User: What surface of the target does this binder cover? The target is an archaeal rRNA small subunit methyltransferase F RNA-binding PUA-like domain-containing protein, possibly just one domain of it, and the design is a 94-residue minibinder.

Target: MLASLNLEKKTQILDYCKERFDISKKIFDDYNWYLGSKNRIFIGPDKIERINPESIGICVFRLNKTPKPTTNFLQLFGNQIYKNVIELNKKQTTDYCNGLNLEPETDVKPGFVIVKYKKITLGCGHWNGNLLKNQIPKSRFCKINYL

Starting binder: MSEREREAARRISGAFRKLKSDDPVLDLLLAQAKFAFFMVMRSGSFSSSDLRRMRRQLEDALEYLEEEGDEESREMIPIVKEMLSLLDEIEKEQ

In silico complex, binder last:
């Protein structure tokens, strides 16, 4: 069940993206925005005209007090993010892709972060200054069913 | 979805079924590519943003496979390249 996202919430998300990740608001001009259940924020392609909940768009944020980016958001925009990125070495990357939390040495400010190995975006994390909590959804560690 | 797009989608599905790995990094990269493809199948069309996401994820997987260079990785490289070629074909049709 998706409803059009109101302007206040859309503005909150765009401001967060600019402030946290230095992403221009114009990057999002080609998407329609929707609010789903459990504070999930969806974007959809221009071609989807029929309302068919959960099948119309892709979840890019979960919105509580702060927008929490999803793996889908990173798939679309992660290669354009250089602010608040934590880069991992090979061992750390293997551990992270196994779902583990890490304790990297970094100057990144606390909050949600983009976790990368070289140019490869691995997923979202939450950095508290001492611990990088793995925010990759558990579903990404299981096989994806197509049908 | 055009008939050409449906055929490409069928070949991409087949290619994903051939890609199996015990490497958690590759497994994650492939899972993310599969998810992007799942969204195409749900929507019934290859939007430009879907093609962009799928291409980026497959290119990341290919780069990773080429860097690893072991026998298992070398066996998967042609499969990933086939998927990228299928995306190129779809993009040219649009």
């Amino acid at each position: 069940m998706l409803a059009s996202l109101n302007l206040e919430k859309k503005t909150q998300i765009l401001d967060y993206c600019k402030e946290r990740f230095d992403i221009s608001k114009k990057i999002f001009d080609d998407y329609n925005w929707y609010l789903g259940s459990k504070n999930r924020i969806f974007i959809g392609p221009d071609k989807i005209e029929r309302i068919n909940p959960e099948s119309i768009g892709i979840c890019v944020f979960r919105l509580n007090k702060t927008p929490k980016p999803t793996t889908n958001f990173l798939q679309l925009f992660g290669n354009q993010i250089y602010k608040n990125v934590i880069e991992l070495n090979k061992k750390q990357t293997t551990d992270y892709c196994n779902g583990l939390n890490l304790e990297p040495e970094t100057d990144v400010k606390p909050g949600f972060v983009i976790v990368k190995y070289k140019k490869i975006t691995l997923g979202c994390g939450h950095w508290n200054g001492n611990l990088l909590k793995n925010q990759i959804p558990k579903s990404r560690f299981c096989k994806i069913n197509y049908l | 979805m055009s008939e050409r797009e449906r055929e490409a989608a069928r070949r991409i599905s087949g290619a994903f079924r051939k890609l199996k790995s015990d490497d958690p990094v590759l497994d994650l990269l492939l899972a993310q590519a599969k998810f992007a493809f799942f969204m195409v199948m749900r929507s019934g069309s290859f939007s430009s943003s879907d093609l962009r996401r799928m291409r980026r994820q497959l290119e990341d997987a290919l780069e990773y496979l080429e860097e690893e260079g072991d026998e298992e990785s070398r066996e998967m490289i042609p499969i990933v390249k086939e998927m990228l070629s299928l995306l190129d074909e779809i993009e040219k049709e649009q």

Reply: It covers a mixed polar and hydrophobic surface. Binder helix 2 lies across target T93, C97, I120 and I136 and extends to R140, I144 and Y146. Helix 3 covers target Q75, L76, N79, Y117 and I120, with salt bridges to K90 and K118. All structures and binding effects here come from computation, not experiment.

User: What does the binder mutation R53K do?

Reply: Predicted affinity falls sharply. R53, on helix 3, rests against target Q75 and L76, whereas the mutant has no reliable bound model. Lysine keeps the charge, so arginine's reach or its flat guanidinium group probably matters.

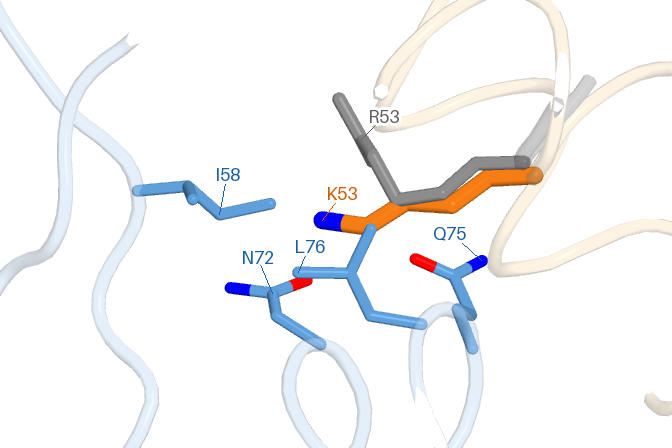
R53K overlaid on the earlier pose, with the old side chain gray, the new one orange, and target I58, N72, Q75 and L76 blue. In every panel, a dashed line is a polar contact in that particular model; a bond that most other predictions lack is treated as absent in the text.

User: And V40A, on helix 2?

Reply: Predicted affinity is about unchanged, so the mutation is not kept. Neither side chain touches the target consistently. Contacts appear elsewhere, including binder R52 with target L76 and binder R53 with target N72, but bring no evident benefit.

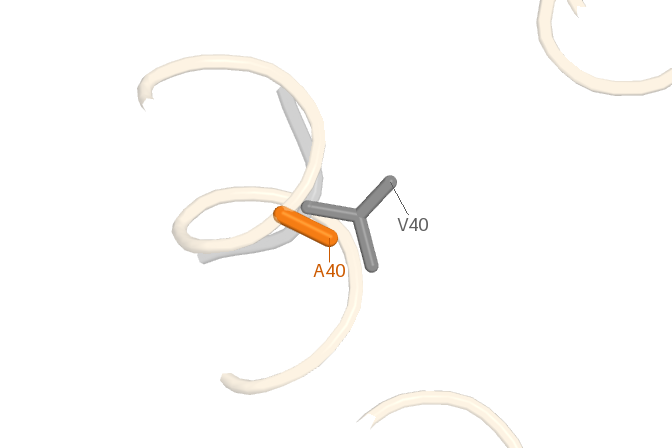
V40A, with the old binder overlaid on the new pose and no target residue near enough to draw.

User: How does E68F fare?

Reply: It lowers predicted affinity. On helix 3, E68 forms a salt bridge with target K90. Phenylalanine instead lies against K90, T93 and Y117, but the binder shifts, and helix 2 loses contacts with target N98, R140 and Y146. The new packing apparently fails to repay those losses.

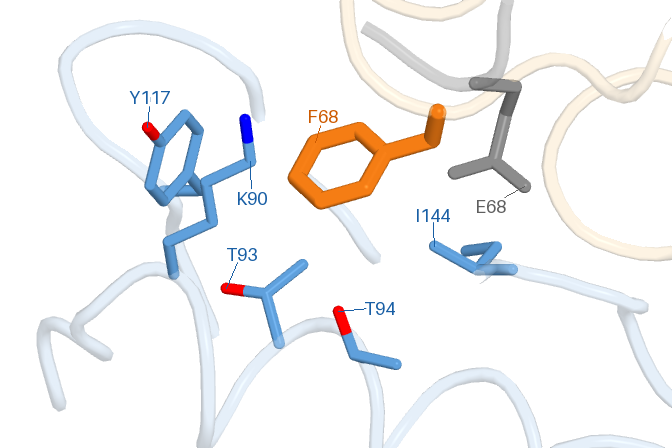
E68F, with the old binder overlaid on the new pose, near target K90, T93 and Y117.

User: What about F16V, on helix 1?

Reply: There is a large fall in predicted affinity. F16 touches target Y146, and with valine the binder cannot be placed with confidence. A short, branched side chain may be unable to fill the ring's space.

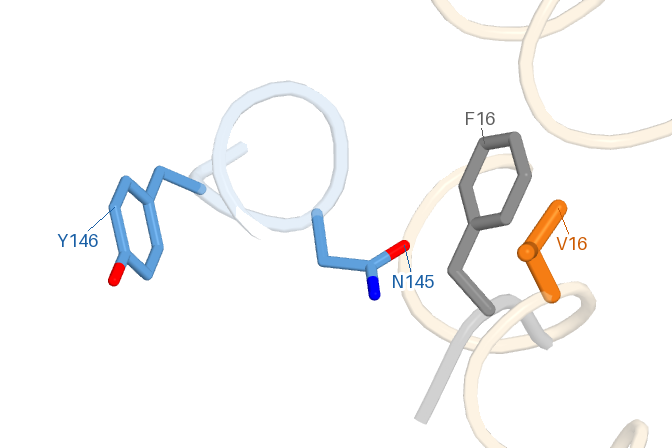
F16V beside target N145 and Y146.

User: What happens with P24L?

Reply: Predicted affinity drops steeply. P24, early in helix 2, sits against target C97 and N98, while the mutant's binding arrangement is uncertain. Proline's compact ring may both fit this spot and set the local backbone shape in a way leucine cannot.

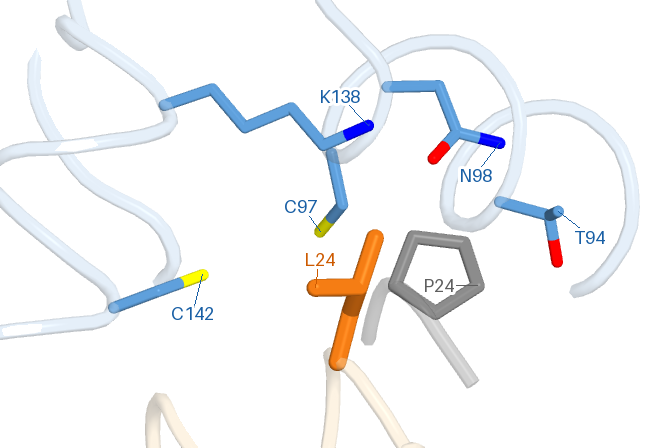
P24L near target T94, C97 and N98.

User: And R52N, on helix 3?

Reply: Predicted affinity falls. R52 only grazes target L76, and the mutant gives no dependable pose, so the contacts explain little. Asparagine's weaker preference for helices could contribute.

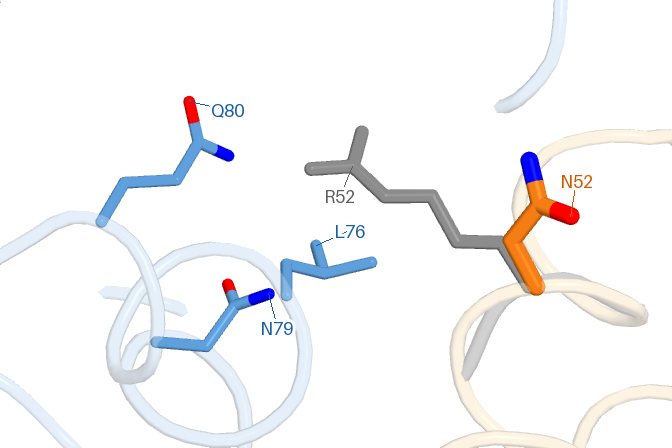
R52N overlaid on the earlier pose, with target L76, N79 and Q80.

User: What does Q57E do?

Reply: It brings predicted affinity down sharply. Q57, on helix 3, lies against target Q75, and no trustworthy complex emerges with glutamate. The side chains are similar in size, which points to the added negative charge or the lost hydrogen-bond donor.

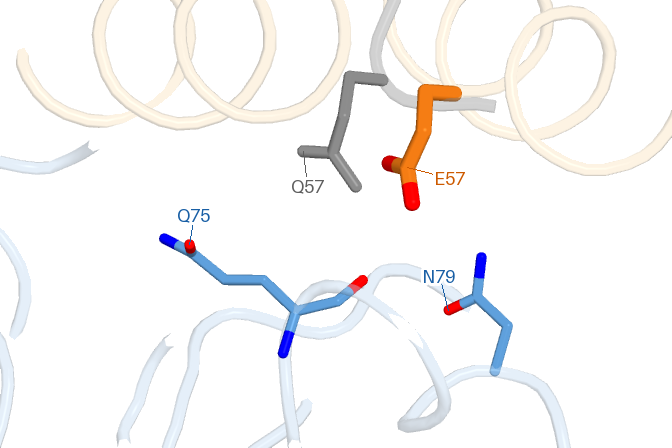
Q57E with target Q75 and N79.

User: How about P24R?

Reply: Predicted affinity falls a long way, and the starting binder remains the best design so far. Proline's contacts with target C97 and N98 give way to an uncertain pose. Since arginine and leucine differ so much in polarity, their bulk or the loss of proline is the likelier cause.

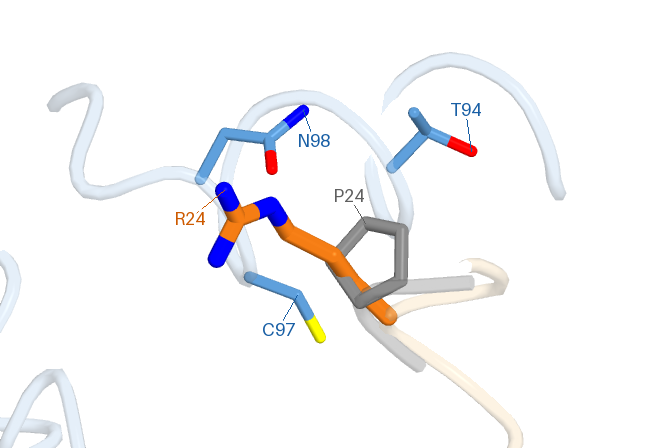
P24R beside target T94, C97 and N98.

User: And E63Y, on helix 3?

Reply: Predicted affinity rises sharply, making this mutant the best design so far. Glutamate has no lasting target contact, whereas tyrosine lies against target K118, K119 and I120. Its ring plausibly suits the isoleucine and the hydrocarbon stems of the lysines. Binder R52 and R53 also gain contacts with target L76 and N72, respectively, but those appear without benefit in V40A, so the tyrosine's own packing is the better explanation. E63Y is carried forward.

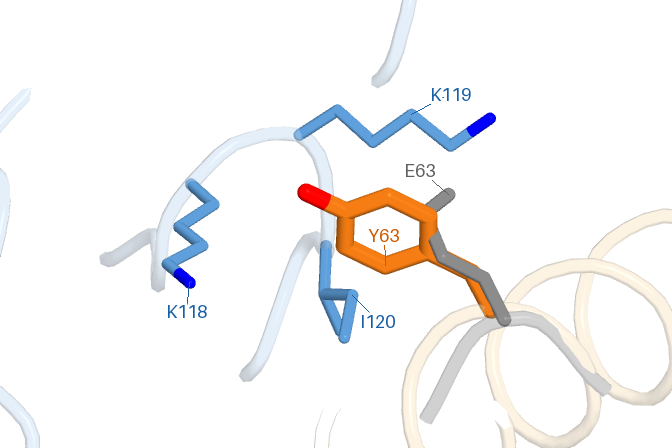
E63Y with target K118, K119 and I120.

User: What does adding D60V do?

Reply: Predicted affinity falls far below that of the E63Y design. D60, on helix 3, touches target I120, and the valine mutant has no reliable placement. Valine branches close to the backbone, so it may strain the helix while adding no reach.

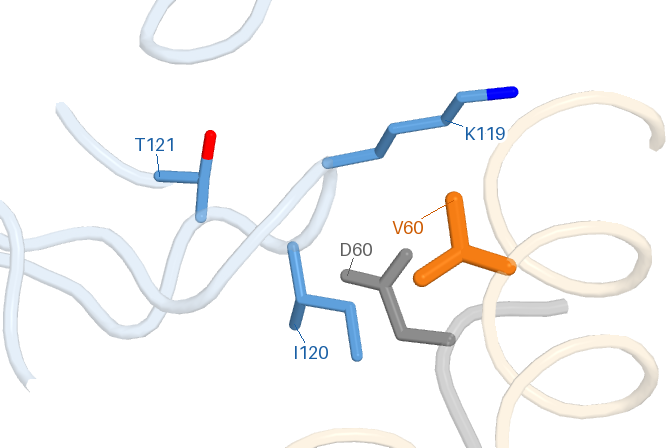
D60V near target K119, I120 and T121.

User: How does F16M do?

Reply: Predicted affinity goes down. With E63Y present, neither phenylalanine nor methionine at this helix 1 position holds a steady target contact, so contacts do not account for the result. Taken with F16V, it suggests the ring may help support the binder's own structure.

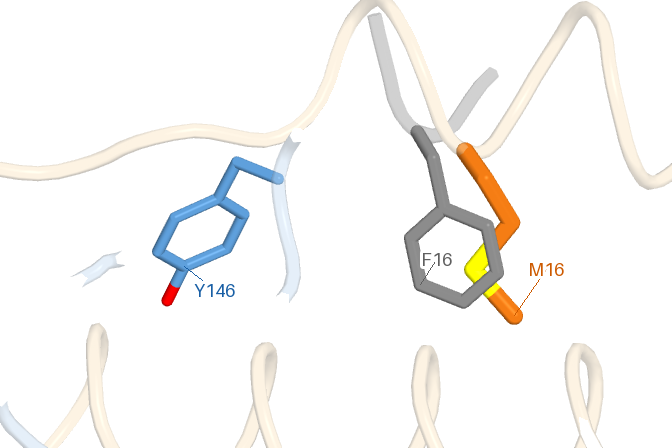
F16M with target Y146.

User: What about L28I, on helix 2?

Reply: The fall in predicted affinity is large. Both side chains touch target C97 and I136, but over on helix 3, binder R52 loses target L76, and binder R53 loses target N72 and Q75. Moving the side chain's branch point may alter how the whole binder sits.

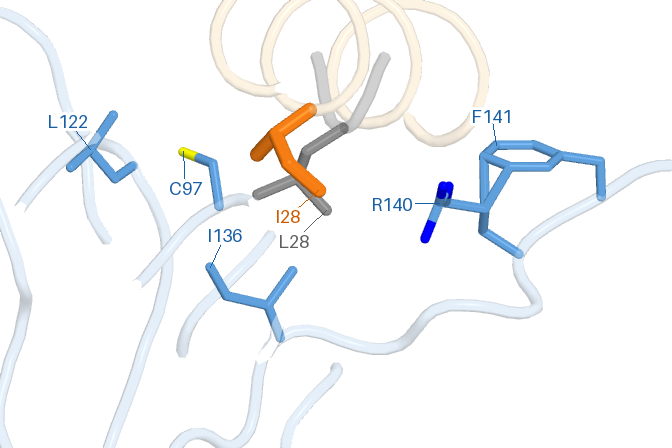
L28I among target C97, L122, I136, R140 and F141.

User: And F37N, on the same helix?

Reply: Predicted affinity falls steeply. F37 has no consistent target contact in the best design so far, and the mutant's pose is unresolved, so the contacts offer no explanation. A small polar residue may remove hydrophobic packing within the binder.

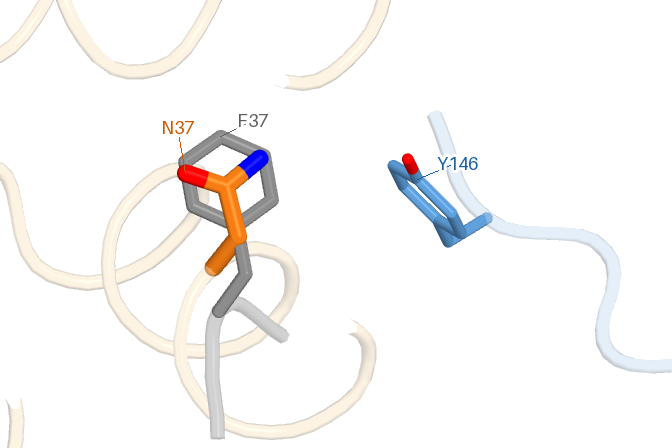
F37N overlaid on the earlier pose, with target Y146.

User: What happens with P24S?

Reply: It lowers predicted affinity. In the best design so far, proline touches target T94, C97 and N98. Serine keeps C97 and hydrogen-bonds to the backbone of T94, but loses N98. A small residue seems easier to accommodate than leucine or arginine, yet the hydrogen bond apparently cannot replace proline's fit or rigidity.

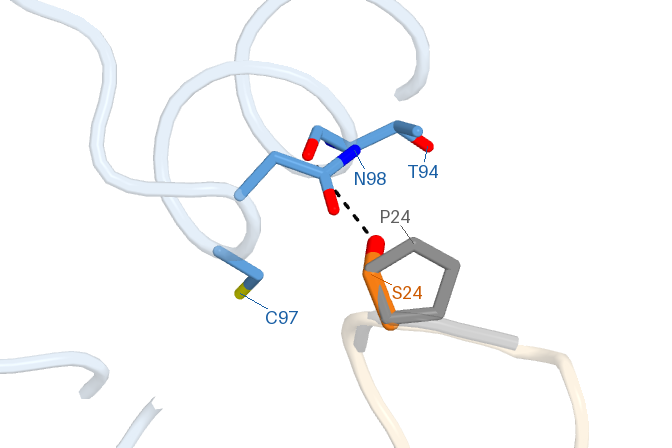
P24S near target T94, C97 and N98.

User: How does D60W fare?

Reply: Predicted affinity rises, and D60W/E63Y becomes the best design so far. Where aspartate touches only target I120, tryptophan lies against Q75, N79, I120 and T121, and hydrogen-bonds to N79 and the backbone of K119. Nearby, binder Q57 trades its packing against target Q75 for a hydrogen bond to it. Given the valine result, hydrophobicity alone seems insufficient, and the gain probably comes from a broad ring that spans the site and can also make polar contacts.

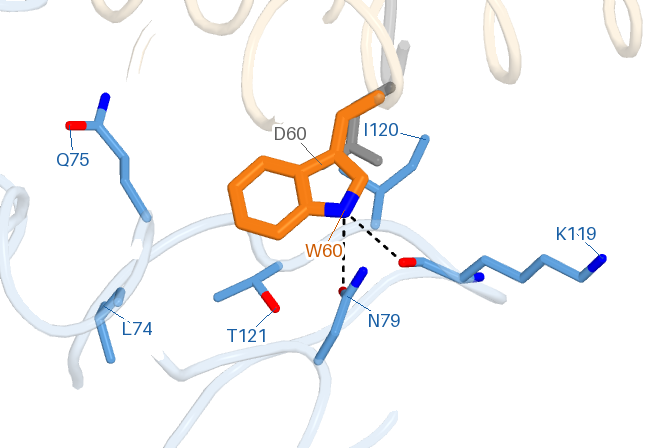
D60W with target Q75, N79, K119, I120 and T121.

User: And K20V, in a binder loop?

Reply: Predicted affinity drops sharply, so lysine stays. K20 makes no persistent target contact and the mutant cannot be positioned reliably, leaving the cause unclear. Valine might disfavor the turn between helices 1 and 2.

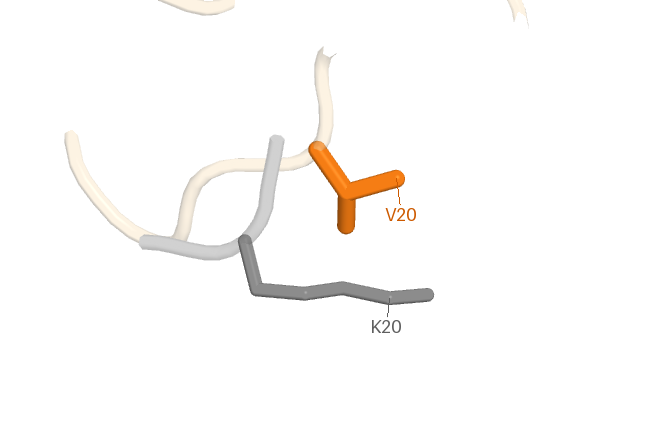
K20V, with no target residue close enough to draw.

User: Which design is best overall?

Reply: It is D60W/E63Y, with predicted affinity far above the starting binder's and a confidently modelled interface.

Final binder: MSEREREAARRISGAFRKLKSDDPVLDLLLAQAKFAFFMVMRSGSFSSSDLRRMRRQLEWALYYLEEEGDEESREMIPIVKEMLSLLDEIEKEQ

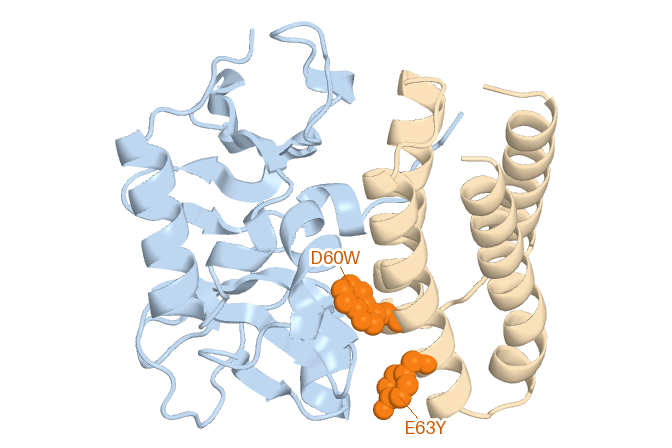
The whole final complex, with the target pale blue, the binder pale orange, and the D60W/E63Y side chains as orange spheres.

User: What does this target want from a binder?

Reply: The predictions favor aromatic side chains on helix 3 around target I120: tyrosine at binder position 63 against target K118 and K119, and tryptophan at 60 reaching across to target Q75 and N79. Beside these, they favor keeping long polar side chains, with binder R53 and Q57 hydrogen-bonding to target Q75, binder R52 against target L76, and binder E68 paired with target K90.

On helix 2, they favor proline at 24 and leucine at 28 against target C97. Binder F35 and F38 extend the modelled interface to target I144 and Y146, though no mutant tests them.

The changes to avoid, by these predictions, are bulky residues at 24, valine at 60, and even the conservative-looking R53K, Q57E and L28I. Binder F16, K20 and F37 are also best retained, since having little contact with the target does not make a position safe to change.